# A Minibinder for the Clp1 N-Terminal Domain, One Mutation at a Time

The target is the Clp1 N-terminal beta-sandwich domain-containing protein from the rotifer Brachionus.

Target sequence: MQEFTLEPLTELRIETSVKCTLQLKSGFAEIFGTELSKNKDYTFPNGGKFAAFTWHGCTITISFLKKKII

Starting binder, a minibinder of 76 residues: DSEADALLRAAFRRVGSDGDSVRIYAVTPADMARAAGVDDVADFRRALDDLPSPEAARRLVRLIRERLRRLQRRAQ

The structures and the effects on binding described here all come from computation, and none has been measured in an experiment.

1. The first candidate put leucine in place of Ala26 and valine in place of Ile64. For this variant, binding to the target probably improved, by a plain margin, and it became the working design. Residue 26 lies on the binder's only strand, where alanine made little contact with the target's Glu11 and Leu12. Leucine packed against the target's Thr10, perhaps because its larger side chain reaches further. Residue 64, on the last helix, had no steady contact with the target before or after.

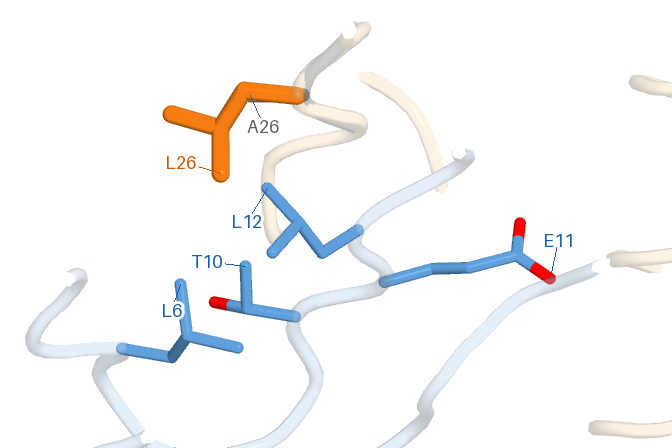
Leucine in place of Ala26 (old side chain gray, new one orange), with the target's Leu6, Thr10, Glu11 and Leu12 in blue. These views use one predicted model apiece and draw its polar contacts as dashes; the text goes by what most predictions agree on, which may be fewer bonds.

2. Next came arginine in place of Ser21 and tyrosine in place of Arg65. From what the model says, this pair likely diminished binding, and severely, so the working design stayed as it was. Ser21, in the loop before the strand, had shared backbone hydrogen bonds with the target's Ser17 and packed on its Val18. Arg65, on the last helix, had formed salt bridges with the target's Glu11 and Glu30. The new complex was not predicted reliably enough to read its contacts. One likely factor is that tyrosine lacks the positive charge that suited those two acids.

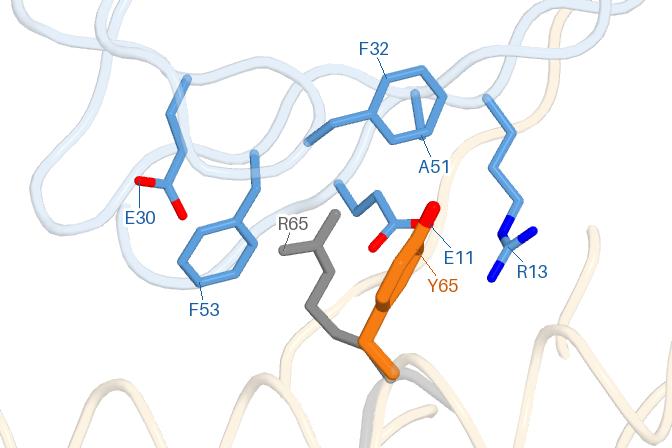
Tyrosine in place of Arg65, with the target's Glu11, Arg13, Glu30, Phe32, Ala51 and Phe53.

3. This candidate carried threonine in place of Ser17 and alanine in place of Tyr25. In comparison to the working design, it showed a predicted loss of affinity for the target, plain but not drastic, and was set aside. The backbone of loop residue 17 lost its hydrogen bond to the target's Gln2. On the strand, residue 25 kept its backbone pairing with the target's Arg13, but alanine no longer packed on Glu15 as tyrosine had. Alanine's small side chain may simply offer too little surface there, though the two mutations were not tested apart.

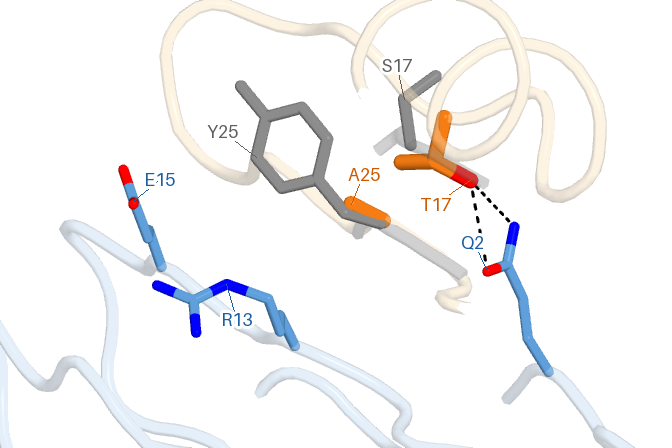
Alanine in place of Tyr25 and threonine in place of Ser17, with the target's Gln2, Arg13 and Glu15.

4. Three mutations came together here: proline in place of Gly19, glycine in place of Val22 and phenylalanine in place of Gln72. The thing to know about this combination is that it was predicted to strengthen the interaction with the target, by a plain margin, and it became the working design. Glycine gave up most of valine's packing on the target's Phe64, while Pro19 touched nothing steadily. On the last helix, Gln72 had hydrogen-bonded to the target's Arg13; Phe72 packed on Glu15 instead. The larger aromatic surface at 72 may have helped, but the gain cannot be assigned to any one change.

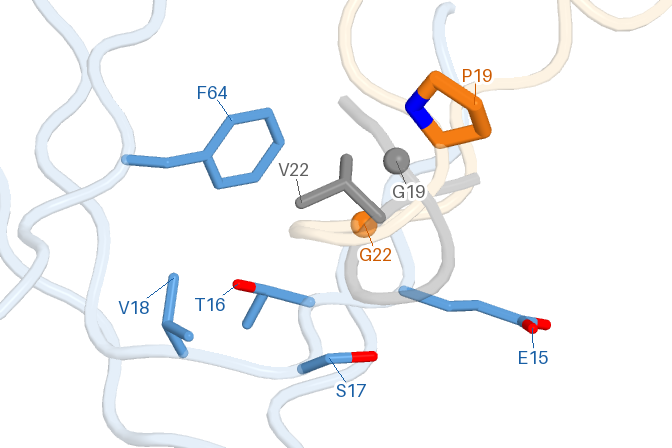
Glycine in place of Val22 and proline in place of Gly19, with the target's Glu15, Thr16, Ser17, Val18 and Phe64.

5. The following candidate had alanine in place of Leu8, threonine in place of Val27 and phenylalanine in place of Met32. For this variant, binding to the target probably improved, again plainly, and it became the working design. Residue 8 had no steady contact either way. Thr27, on the strand, kept the backbone hydrogen bond with the target's Glu11 but lost valine's packing on Glu11 and Arg13. On the second helix, Met32 had packed on the target's Phe53 alone, whereas Phe32 also reached Leu9, Thr10 and Glu11. That broader contact from a large aromatic ring is a plausible source of the gain.

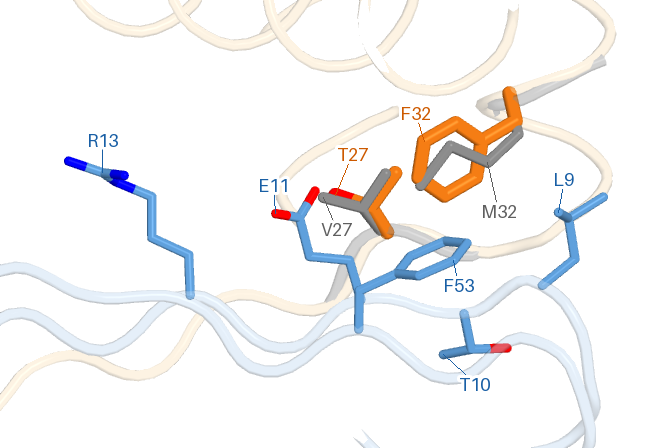
Phenylalanine in place of Met32 and threonine in place of Val27, with the target's Leu9, Thr10, Glu11, Arg13 and Phe53.

6. Leucine in place of Arg14 was then paired with valine in place of Asp18, both in the loop before the strand. From what the model says, the pair likely had no effect on binding, and the working design was kept. Residue 14 made no steady contact in either version. Asp18 had packed on the target's Phe64 and formed a salt bridge with Lys66; valine kept only the packing. Some backbone hydrogen bonds nearby also changed partners. The lost charge pair seems to have cost little, perhaps because the contact with Phe64 survived.

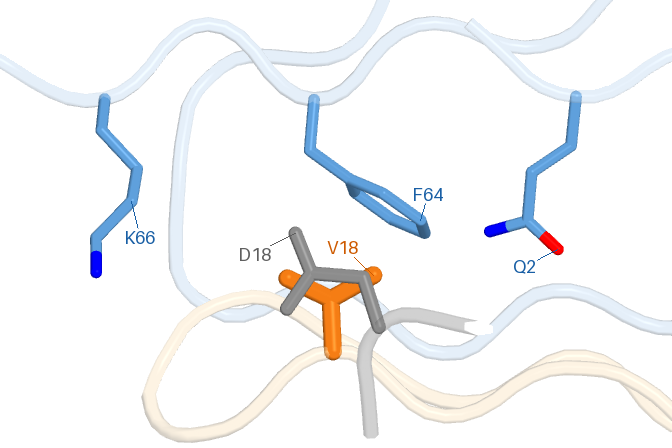
Valine in place of Asp18, with the target's Gln2, Phe64 and Lys66.

7. Glycine in place of Ala11 and alanine in place of Arg74 made up the next candidate. In comparison to the working design, it showed a predicted gain in affinity for the target, a plain one, and it took over as the working design. Neither position, one in a loop and the other on the last helix, had a steady target contact before or after. Elsewhere, the binder's Arg45 now packed on the target's Leu9, while Asp18 lost its packing on Phe64 and Tyr25 its packing on Glu15. These mixed shifts do not explain the improvement.

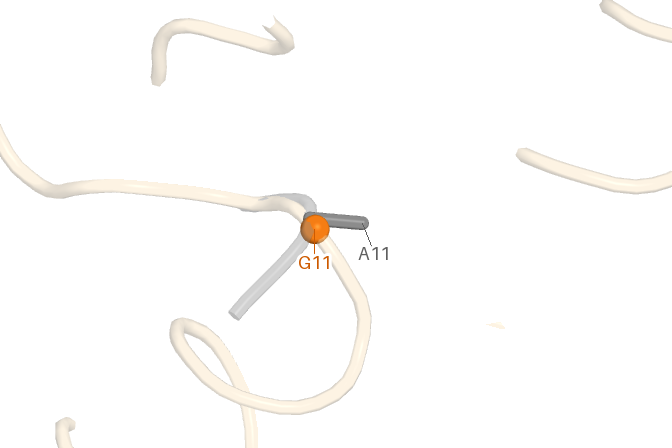
Glycine in place of Ala11, with no target residue close enough to be drawn.

8. Alanine replaced Pro29, glutamine replaced Leu68 and lysine replaced Gln76. The thing to know about this trio is that it was predicted to weaken the interaction with the target, by a plain margin, so the working design stood. Pro29, at the second helix, had packed on the target's Glu7 and Leu9. Alanine kept only Leu9, though it added a backbone hydrogen bond there. Leu68 gave up a marginal contact, and Lys76 exchanged a hydrogen bond with Glu15 for a salt bridge. The smaller surface at 29 may have mattered, but the mutations were not separated.

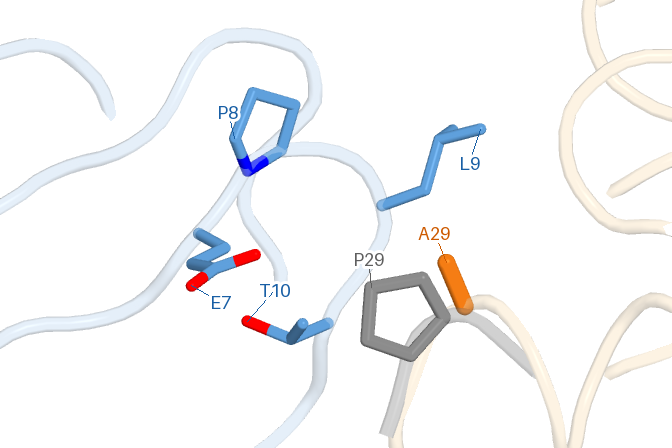
Alanine in place of Pro29, with the target's Glu7, Pro8, Leu9 and Thr10.

9. This time leucine stood in place of Ser21 and serine in place of Asp39. For this variant, binding to the target probably persisted unchanged, and the working design was retained. Ser21 had packed on the target's Phe64; leucine kept that and added packing on Val18 and Lys66. In exchange, the backbone hydrogen bond to Thr16 disappeared, as did the salt bridge between the binder's Asp18 and Lys66. Residue 39 touched nothing steadily in either form. The extra greasy contact and the lost polar ones may have roughly cancelled.

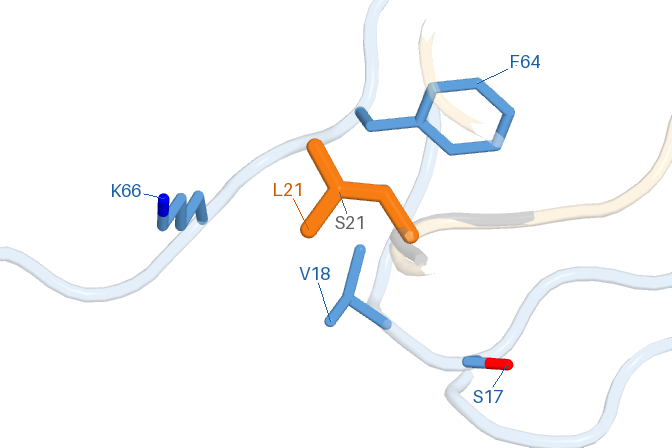
Leucine in place of Ser21, with the target's Ser17, Val18, Phe64 and Lys66.

10. Methionine in place of Phe44 was combined with phenylalanine in place of Arg58. From what the model says, this pair likely diminished binding, to a plain degree, and it was not carried forward. On the third helix, Phe44 had packed on the target's Leu9, while methionine made only slight contact. The binder's Pro29 and Arg45 also lost their packing on Leu9. At 58, on the last helix, contact with Trp55 was marginal before and after. Weaker hydrophobic contact around Leu9 is the likeliest reason.

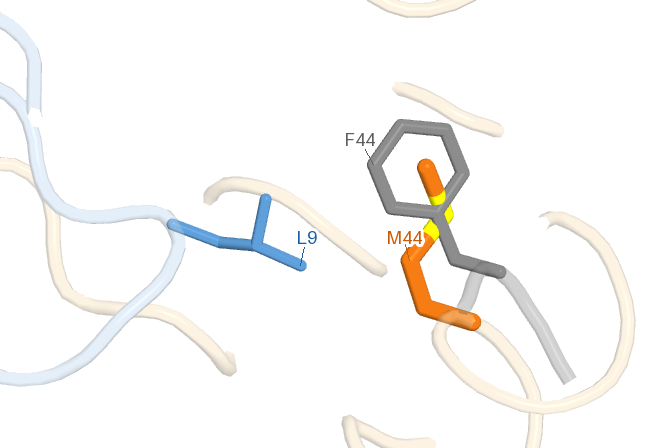
Methionine in place of Phe44, with the target's Leu9.

11. Three mutations followed: glutamate in place of Thr27, glutamate in place of Pro29 and leucine in place of Arg65. In comparison to the working design, this candidate showed a large predicted loss of affinity for the target, and was dropped. Glu27 gained a salt bridge with the target's Arg13 but sat close to Glu11, a like charge. Glu29 lost proline's packing on Glu7. Leu65 still packed on Phe53 but lost the salt bridges with Glu11 and Glu30. Adding negative charge and removing positive charge beside an acidic patch probably hurt, though the shares are unknown.

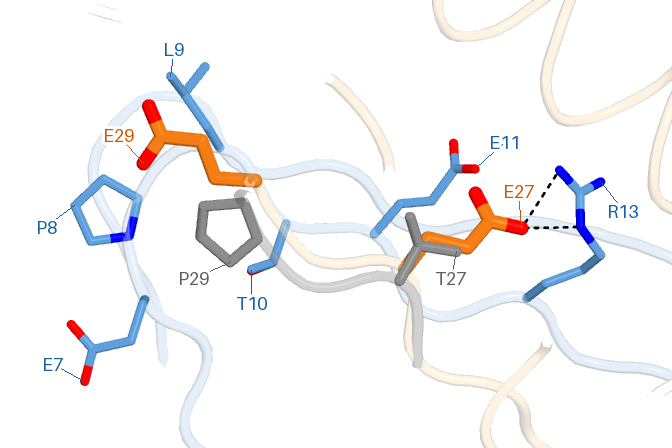
Glutamate in place of Thr27 and of Pro29, with the target's Glu7, Pro8, Leu9, Thr10, Glu11 and Arg13.

12. On the last helix, methionine replaced Ala57 and aspartate replaced Arg69. The thing to know about this pair is that it was predicted to weaken the interaction with the target, plainly, leaving the working design in place. Met57 packed on the target's Trp55, which alanine had scarcely met, and Asp69 formed a salt bridge with Arg13, where arginine had made only slight contact. The one recorded loss was the binder's Arg45 packing on Leu9. The contacts at the mutated positions look better, so they do not account for the result.

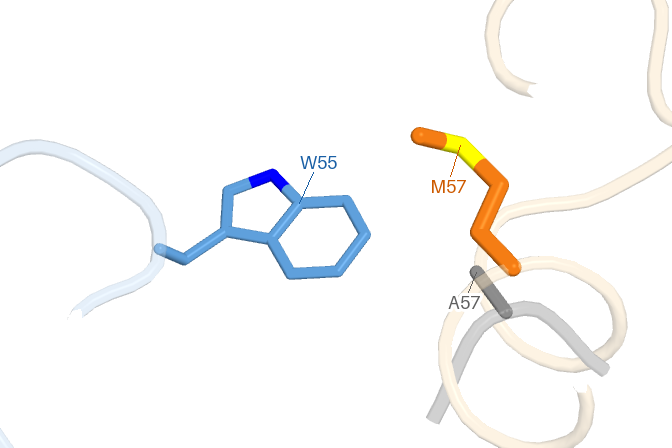
Methionine in place of Ala57, with the target's Trp55.

13. Phenylalanine in place of Val15 joined valine in place of Ser21. For this variant, binding to the target probably deteriorated, and by a wide margin, so the working design remained. Phe15 still packed on the target's Phe4, as valine had. Val21 kept its packing on Phe64 and added Val18, but lost a backbone hydrogen bond with Val18. The backbone of Ser17 also let go of Gln2, and Leu26 stopped packing on Leu12. These losses seem too modest to explain so large a drop.

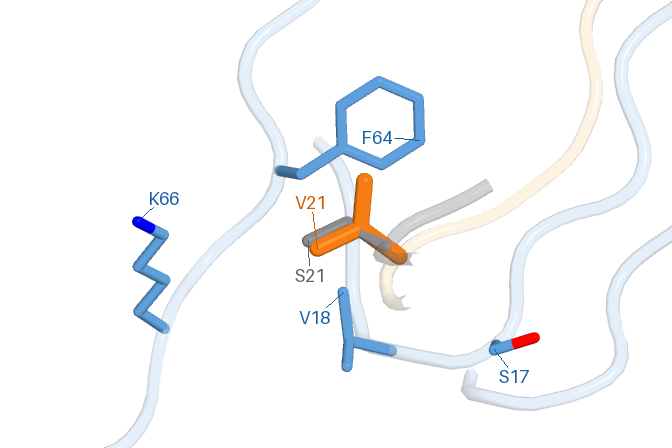
Valine in place of Ser21, with the target's Ser17, Val18, Phe64 and Lys66.

14. The next candidate held methionine in place of Tyr25, valine in place of Thr28 and glutamine in place of Arg58. From what the model says, these changes likely had no effect on binding, and the working design went on unaltered. Met25 kept the backbone hydrogen bond with the target's Arg13 and packed on both Arg13 and Glu15. Val28 made only marginal contact, like threonine, and Gln58 packed on Trp55. Methionine's long side chain may cover enough of the surface to stand in for tyrosine.

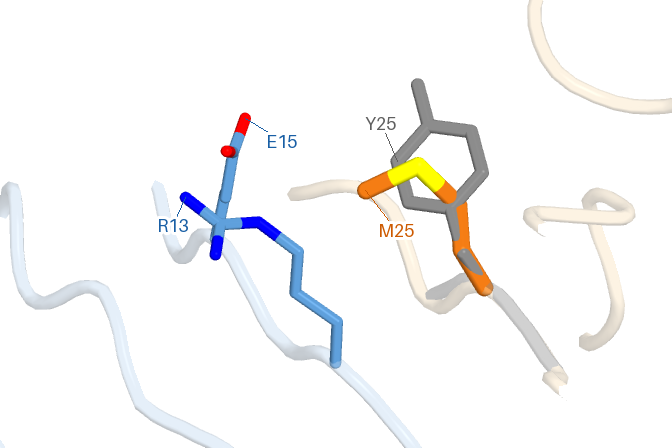
Methionine in place of Tyr25, with the target's Arg13 and Glu15.

15. Leucine in place of Arg14, glutamate in place of Asp18 and serine in place of Asp40 were tried together. In comparison to the working design, the candidate showed no predicted change in affinity for the target, and it was not adopted. Asp18 had formed a salt bridge with the target's Lys66; Glu18 packed on Phe64 instead. Residues 14 and 40 had no steady contacts to change. As one contact replaced another at 18, a neutral result is reasonable.

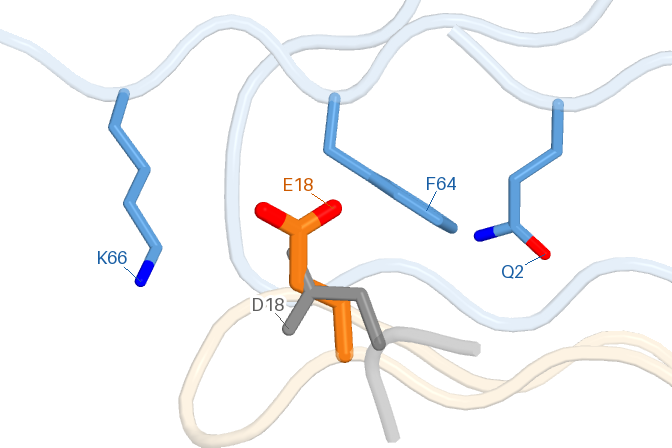
Glutamate in place of Asp18, with the target's Gln2, Phe64 and Lys66.

16. Threonine in place of Val15, leucine in place of Asp18 and lysine in place of Val61 came next. The thing to know about this trio is that it was predicted to weaken the interaction with the target severely, and the working design was kept. Val15 had packed on the target's Phe4, Asp18 had paired with Lys66, and Val61, on the last helix, had packed on Phe53 and Trp55. The model could not place the new complex dependably, so its contacts are unknown. A charged lysine facing those two aromatic residues is one plausible problem.

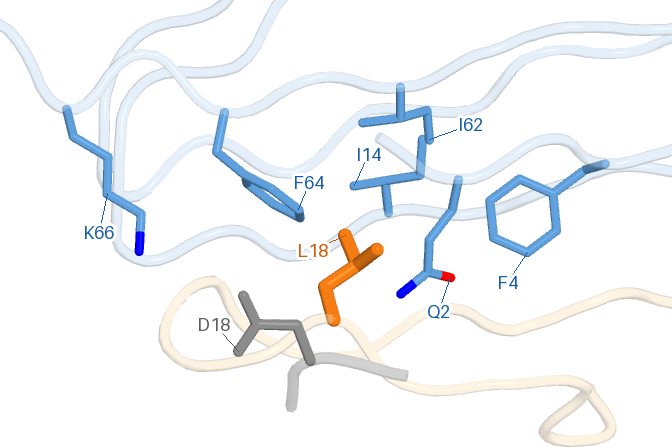
Leucine in place of Asp18, with the target's Gln2, Phe4, Ile14, Ile62, Phe64 and Lys66.

17. Two acids went onto the last helix: aspartate in place of Val61 and glutamate in place of Arg65. For this variant, binding to the target probably deteriorated, again by a large margin, and the working design was unchanged. Val61 had packed on the target's Phe53 and Trp55. Arg65 had bridged Glu11 and Glu30, with its side chain also hydrogen-bonded to the backbone of Ala51. No trustworthy arrangement emerged for the new complex. Glutamate at 65 would probably repel the acids that arginine attracted.

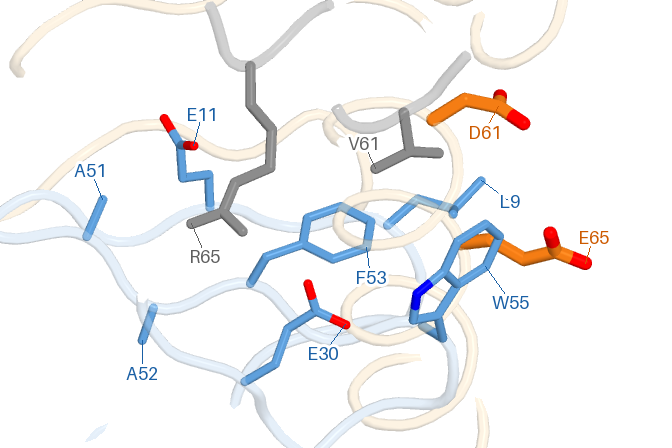
Glutamate in place of Arg65 and aspartate in place of Val61, laid onto the earlier design's pose, with the target's Leu9, Glu11, Glu30, Ala51, Ala52, Phe53 and Trp55.

18. Tyrosine in place of Asp18 was tested with isoleucine in place of Leu68. From what the model says, this pair likely diminished binding, and heavily, so it was not taken up. Tyr18 lost the salt bridge with the target's Lys66, yet its side chain hydrogen-bonded to the backbone of Met1 and packed on Met1, Gln2 and Phe64. Ile68 lost only a marginal contact. Since valine at 18 also gave up the salt bridge without a predicted penalty, that loss alone is a poor explanation, and the contacts offer no better one.

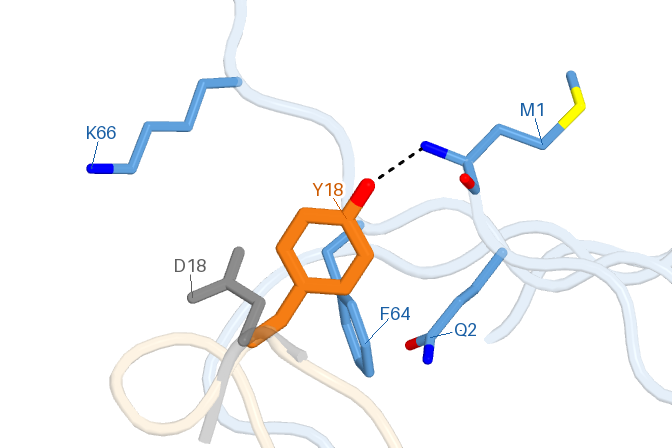
Tyrosine in place of Asp18, with the target's Met1, Gln2, Phe64 and Lys66.

The best design overall was the candidate from trial 7, predicted to bind far better than the starting binder.

Final design: DSEADALARAGFRRVGSDPDSGRIYLTTPADFARAAGVDDVADFRRALDDLPSPEAARRLVRLVRERLRRLFRAAQ

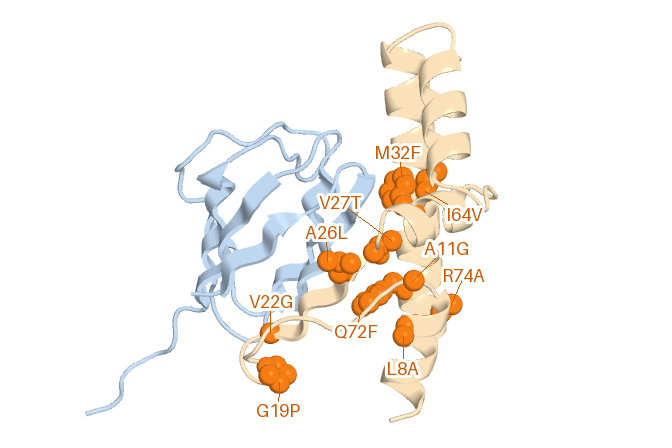
The whole final complex, with the target in pale blue, the binder in pale orange and the side chains that differ from the start as orange spheres.

What does this target want from a binder? The predictions favor a strand whose backbone pairs with the target's Glu11, Arg13 and Glu15, through binder residues 27, 25 and 23. Along it, Ile24 meets a greasy patch that includes Phe4 and Phe64, leucine suits 26, and 25 seems to need a side chain with reach: tyrosine or methionine, rather than alanine.

Around the target's Leu9, the modelled interface relies on Pro29, Phe44 and Leu48, and swaps at 29 and 44 came with predicted losses. Near Phe53, a large aromatic at 32 and an uncharged, hydrophobic residue at 61 look favorable. Position 65 most clearly calls for arginine, opposite Glu11 and Glu30: tyrosine, leucine and glutamate all appeared in candidates with large predicted losses, though always alongside other mutations.

The loop deserves caution. Valine is the safest choice at 15, while 18 accepted aspartate, glutamate or valine but not, in the combinations tried, leucine or tyrosine. Above all, the predictions advise against placing negative charge near Glu11 or any charge against Phe53 and Trp55. They also show that an added contact does not guarantee a better design.